# Fitting a minibinder to the strand edge of a SWIM zinc finger protein

The starting design, a 92-residue minibinder, laid its second strand along an exposed strand of a SWIM zinc finger family protein from Actinomycetes. All structures here were computed, and every verdict rests on prediction rather than measured affinity.

Target: MAVAFTAGDLRELAGDAGFERGERCVAAVSELRLRDGELRAVVSGTEPYRVWLDVRTLDGDCECPHADEGAFCKHLVAVGLTELGDRNAHFAQDEGDGAAPEDEAALEEDLESLYGYLSDLPRSTLVDLLLDAAEEDAWLRDRLLDRESRGLREYR

Starting design: SKMLILVFIIPLEKGGNEYILLRVPVDKSDSLREILRKVLARIRNAMKDEPDAKNILVVFQREGGRPVQVRAANAKDVEEAARRGVRRLMRQ

The two are predicted to dock like this:
Amino acid sequence: MAVAFTAGDLRELAGDAGFERGERCVAAVSELRLRDGELRAVVSGTEPYRVWLDVRTLDGDCECPHADEGAFCKHLVAVGLTELGDRNAHFAQDEGDGAAPEDEAALEEDLESLYGYLSDLPRSTLVDLLLDAAEEDAWLRDRLLDRESRGLREYR
Amino acid sequence: SKMLILVFIIPLEKGGNEYILLRVPVDKSDSLREILRKVLARIRNAMKDEPDAKNILVVFQREGGRPVQVRAANAKDVEEAARRGVRRLMRQ
């Protein structure tokens, strides 16, 4: 379903200041569901708030105190902006992406085969392979260095 | 901390899709095991309302990484599919 509103619509409802506060809350939208034109979300912070927003009418509500006063609160803005970003990321357009089920199954089959092979390798060979992988993968390297740091403290 | 983003695309019987976005904060120091625990806990909570979902596409993303997609035939298969997705995402 095409999104029926714009960021400008949100700004008109919240005002410039409310819109800008909402922009800073986007990362706090921890969960967002879209079904049948209704957005339902959780915005995390000091307290989590449940948010509802109709994408066609922009009627909405939030558990926060400002919504009780009838305001289009920063949480409603954040939810609307999250939806605009999600739909604009083309996830629906990329369903036929190279991460198709066949690629997934091939990877899993490959990993099962590698498990058998790797399980029988000498420790020194496994270390060399792991270091080679850590050289190419910063996430893996960081995790291993963190574990090494904790291990040194634990020996002491 | 870092952020993992999961997007579920769940076809509806009447046509169209339900979309669910989850943002899952993770620490730089989290092991793969801890990341899986966090992700699976969020998935279990989100999927409680979708027991009859079928043909689910799950897209995983992190800052600076390529998206990873996995499919689950049924709601009961989503956790296993997610384990594969997280593993692939972390190997980038």

Binder residues Y19, L21 and R23 made backbone hydrogen bonds to target L34, L32 and S30, respectively. Nearby, binder E18 and E50 formed salt bridges with the target's R33 and R35, while binder V7 and V59 rested on target F91. Each new design was compared with the parent, the best design up to that point.

## The paired strand and its flanks

In K2->E + E18->F, the binder gave up a lysine with no steady contact and the glutamate that paired with target R33 and R35. The calculation disfavored this design. F18 still lay against R35, but the pose shifted and binder K14 lost its salt bridge to target D36. A ring cannot balance an arginine's charge, though that may not have been the cause.

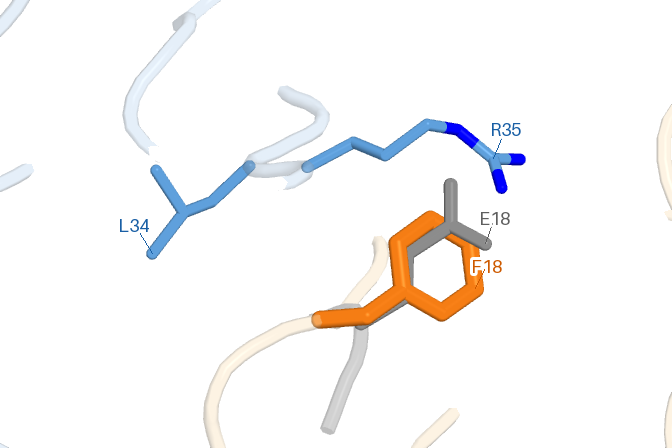
E18->F beside target L34 and R35, with the old binder overlaid on the new pose (old side chain gray, new one orange, target residues blue). Throughout, dashed lines are the polar contacts of just the one model drawn; the text goes by what most predictions agree on, which may be fewer bonds.

L21->R + R62->F + Q69->Y changed a leucine resting on target D86, an arginine with no lasting contact and a glutamine that grazed target E95, A99 and E104. Predicted binding was weaker. R21 kept the backbone bond and reached target N88, but formed no salt bridge with D86. The site may prefer a nonpolar side chain despite the nearby acid.

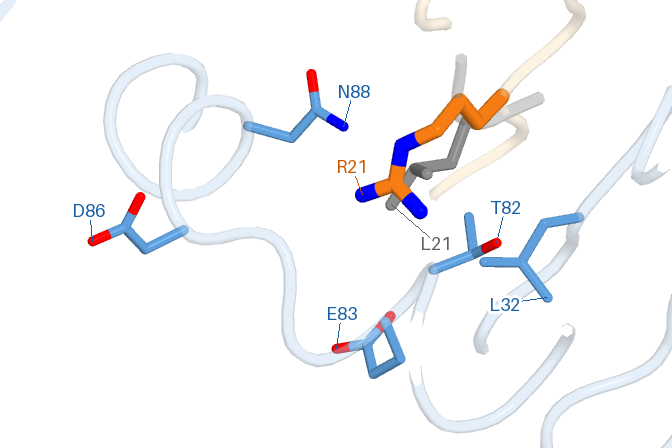
L21->R with target L32, T82, E83, D86 and N88.

Q69->F + R71->K replaced the same glutamine and the arginine lying on target P101. The pair was predicted to weaken binding. Both new residues only brushed the target, and binder E50 lost its bridge to target R35. Arginine's flat end may suit proline better than lysine's tip does.

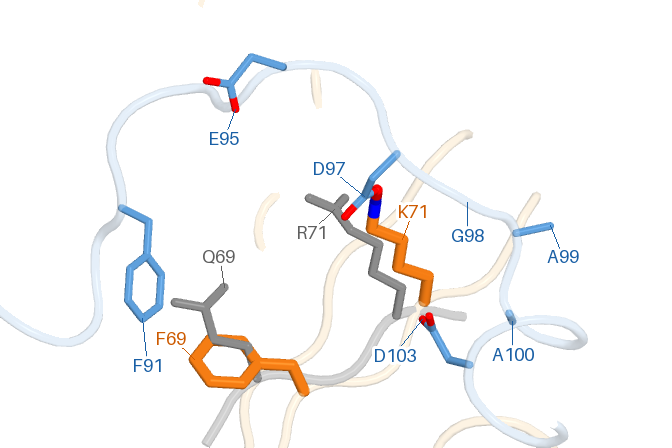
Q69->F + R71->K near target F91, E95, D97 and D103.

E18->Y + R62->T again exchanged the glutamate facing target R33 and R35, along with the unengaged R62. This design was predicted to bind much more weakly. Y18 hydrogen-bonded to R35 in place of the salt bridges, and the binder moved. The contacts do not explain so large a drop.

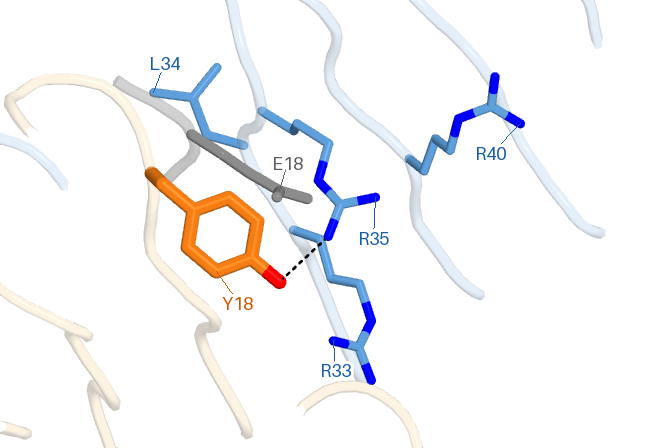
E18->Y with target R33, L34, R35 and R40.

L21->Q + Q69->N altered the leucine on target D86 and shortened the lightly touching glutamine. The result was disfavored by the calculation. Q21 gained a hydrogen bond to D86, but binder R23 lost its bond to the backbone of target V26, and binder E50 let go of target R35. As with arginine, a polar group at position 21 may have been a poor trade for leucine.

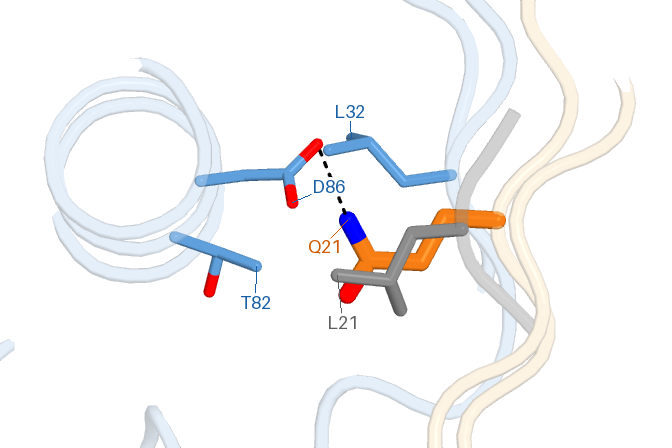
L21->Q with target L32, T82 and D86.

L22->R + R62->F replaced the leucine lying against target E31, plus the contact-free R62. Predicted binding was far weaker, and no reliable pose emerged. Arginine looks like a natural partner for E31, but target R33 is also close and may have repelled it.

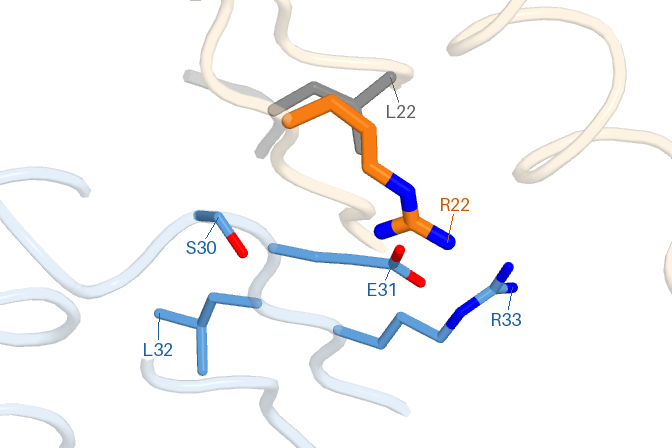
L22->R overlaid on the parent's pose, beside target S30, E31, L32 and R33.

## The third strand and the charged rim

In L57->K + D77->E, the leucine had touched target E95, while the aspartate had no steady partner. The design was predicted to bind more tightly and became the parent. K57 only skimmed target Q93 and D94, and E77 made no lasting contact. As the pose shifted, binder F8 settled on target D86 and binder Y19 on target L32. The salt bridges from binder K14 and E18 disappeared, so they were evidently dispensable in this pose. Lysine may suit this acidic stretch of the target, or the new packing may have mattered more.

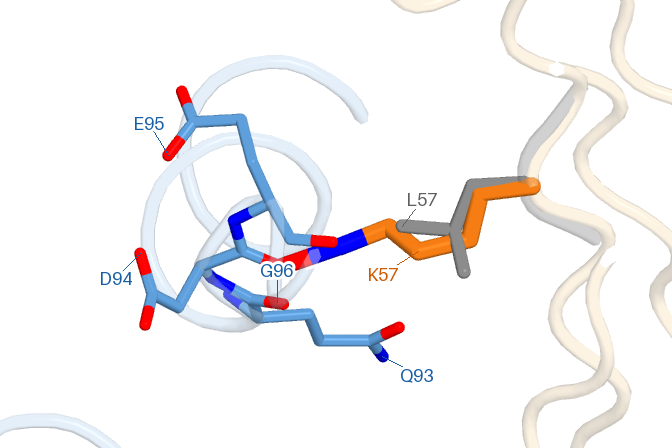
L57->K near target Q93, D94, E95 and G96, with the old binder overlaid on the new pose.

E18->S + E50->I removed one glutamate that now sat against target R35, close to the like-charged D36, and another that still bridged R33 and R35. The calculation strongly disfavored the pair. S18 scarcely reached the target, I50 made no steady contact, and binder Y19 lost its hold on target D86. Stripping both acids from beside the arginines probably cost more than relieving the repulsion could repay.

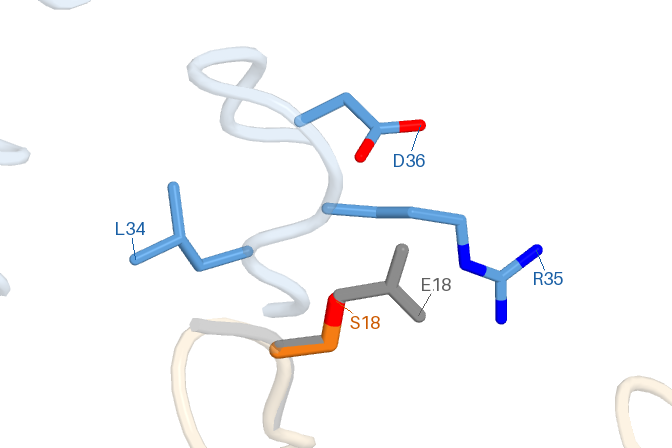
E18->S near target L34, R35 and D36, with the old binder overlaid on the new pose.

F8->M + L12->K + K57->V changed the ring on target D86, a loop leucine with no steady contact and the lysine near target Q93 and D94. Together they were predicted to weaken binding. M8 lay on target F91 instead, K12 and V57 found no partner, and binder Y19 came away from D86. The F8 ring may have helped seat this face of the binder.

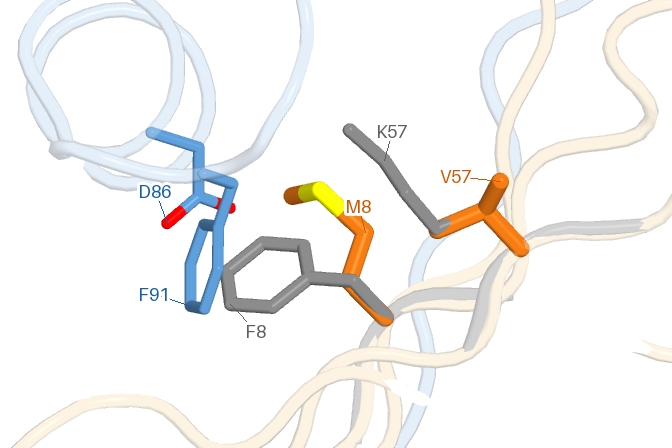
F8->M + K57->V with target D86 and F91, the old binder overlaid on the new pose.

## The patch between strand and helix

Y19->K + A46->E replaced a tyrosine that nestled among target L32, L34, D86 and H90 and hydrogen-bonded to E83 and D86. The alanine's backbone had bonded to target R33. Predicted binding became much weaker, and the complex could not be placed with confidence. Both new charges look complementary on paper, but lysine lacks tyrosine's broad ring, and glutamate may have crowded a close backbone approach.

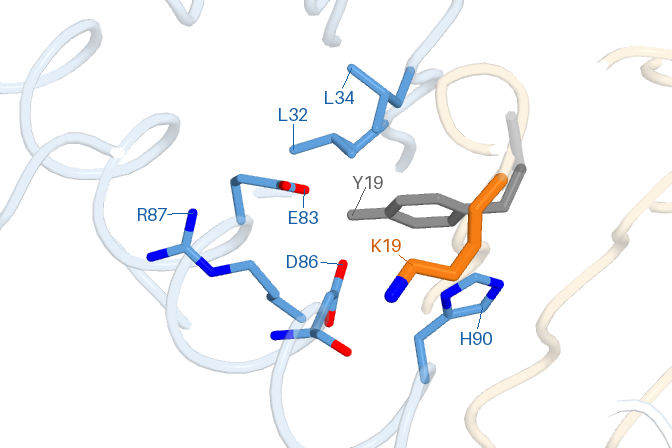
Y19->K overlaid on the parent's pose, among target L32, L34, E83, D86, R87 and H90.

Y19->W + D49->M exchanged the same tyrosine and an aspartate that formed a salt bridge with target R33. The design was heavily disfavored by the calculation. W19 kept the backbone bond and fitted against target L32, L34, L39, E83 and F91, but lost the hydrogen bonds to the acids. M49 merely rested on R33. The results with lysine and tryptophan suggest that position 19 needs both a ring and a hydroxyl, though neither replacement was tested alone.

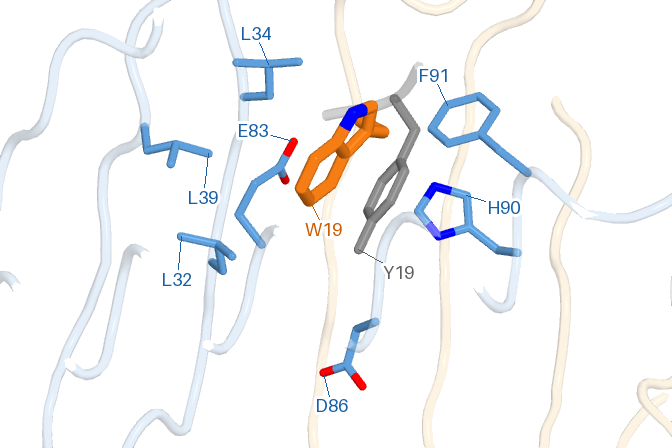
Y19->W among target L32, L34, L39, E83, D86, H90 and F91.

## The binder's loops and sheet

K28->E + L32->E changed binder residues in a loop and the first helix, neither in steady contact with the target. Predicted binding was stronger, and this design became the parent. The pose shifted, but neither glutamate engaged the target, so the contacts leave the gain unexplained.

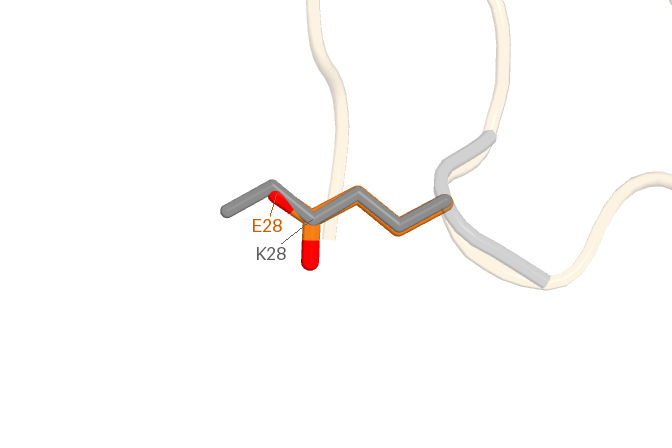
K28->E with the old binder overlaid on the new pose and no target residue close enough to draw.

In G16->D + L21->M + F60->L, the glycine had just brushed target L34 and F91, the leucine made its backbone bond to target L32, and the phenylalanine had no steady contact. The calculation favored this design, making it the parent. D16 formed a salt bridge and a backbone hydrogen bond with target R87 and lay against M1 and F91. M21 added side-chain packing on target L32, while L60 remained unengaged. An acid beside R87 and a flexible nonpolar chain beside L32 are both plausible sources of the gain.

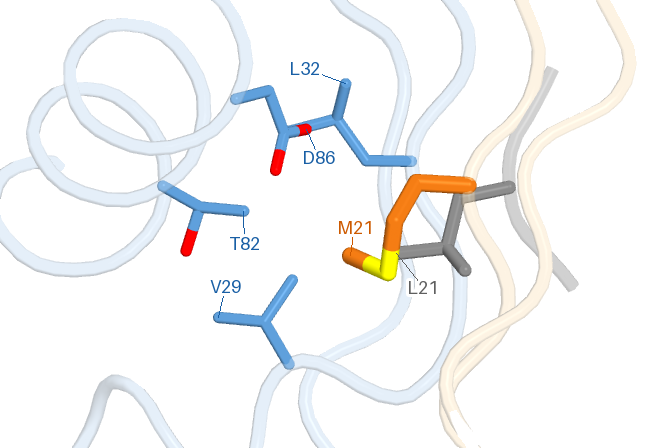
L21->M with target V29, L32, T82 and D86.

D16->E + M21->R + L22->R lengthened the acid paired with target R87 and replaced the residues resting on target L32 and E31. This was predicted to weaken binding sharply, and no dependable pose was found. Both arginines had appeared in earlier disfavored designs, which suggests that this part of the strand tolerates positive charge poorly. The effect of E16 could not be separated.

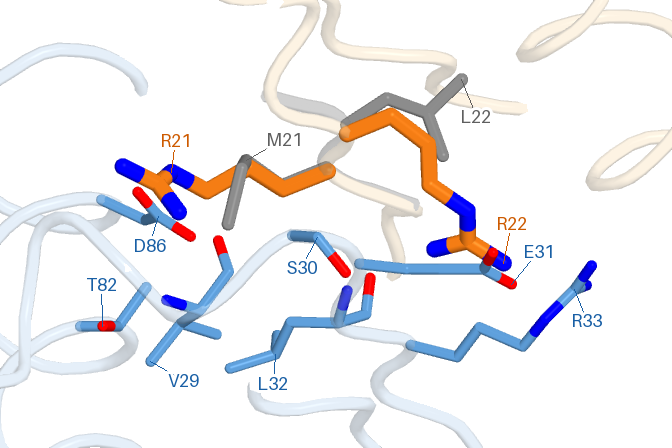
M21->R + L22->R overlaid on the parent's pose, near target V29 through R33, T82 and D86.

F8->Q + I20->W + Q69->Y changed the ring on target D86 and H90, the isoleucine on target R33 and a glutamine that now had no steady contact. The design was predicted to bind far more weakly. Q8 kept only H90, W20 stayed on R33, and Y69 skimmed the target from A92 to D97. Binder Y19 lost its hydrogen bond to D86, as it had with methionine at position 8, again hinting that F8 supported it. Tryptophan's bulk may also have disturbed R33, which lost its bond to the backbone of binder A46.

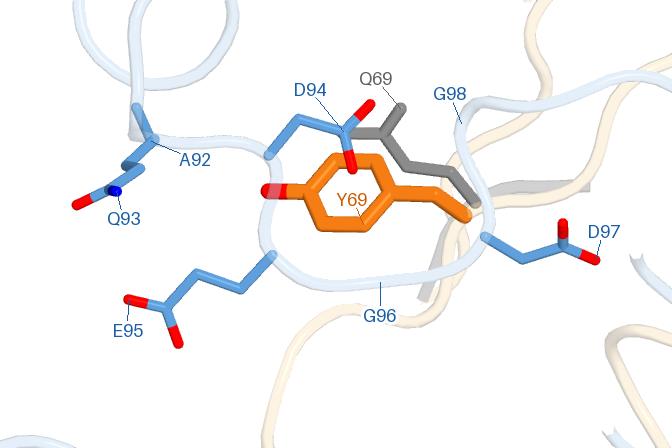
Q69->Y beside target A92 through G98.

## The interface as a whole

The best design carried G16->D + L21->M + K28->E + L32->E + L57->K + F60->L + D77->E. Its predicted binding was much stronger than that of the start, with a confidently modelled interface.

Final design: SKMLILVFIIPLEKGDNEYIMLRVPVDESDSEREILRKVLARIRNAMKDEPDAKNIKVVLQREGGRPVQVRAANAKEVEEAARRGVRRLMRQ

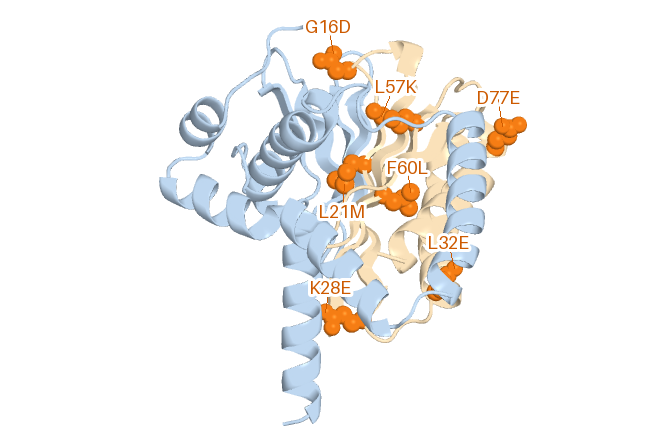
The final complex, with the target pale blue, the binder pale orange and side chains that differ from the start as orange spheres.

The predictions favored a binder strand paired with target S30 to L34. On that strand, they favored tyrosine at 19 to cover the target's leucines and bond to E83 and D86, and nonpolar chains of moderate size at 20, 21 and 22. Binder R23 reached the backbone of target V26 and V29 in the best design, though it was never varied.

Around the strand, the favored arrangement had phenylalanine at binder position 8 against target D86 and H90, aspartate at 16 for target R87, glutamate at 50 for target R33 and R35, and arginine at 71 on target P101.

The calculations argued against arginine at binder positions 21 and 22, glutamine at 21, swapping out Y19 or F8, and removing the acid at 18. Aromatic rings at 69 found only glancing contacts. Because every replacement came with others, these are inferred preferences rather than isolated effects.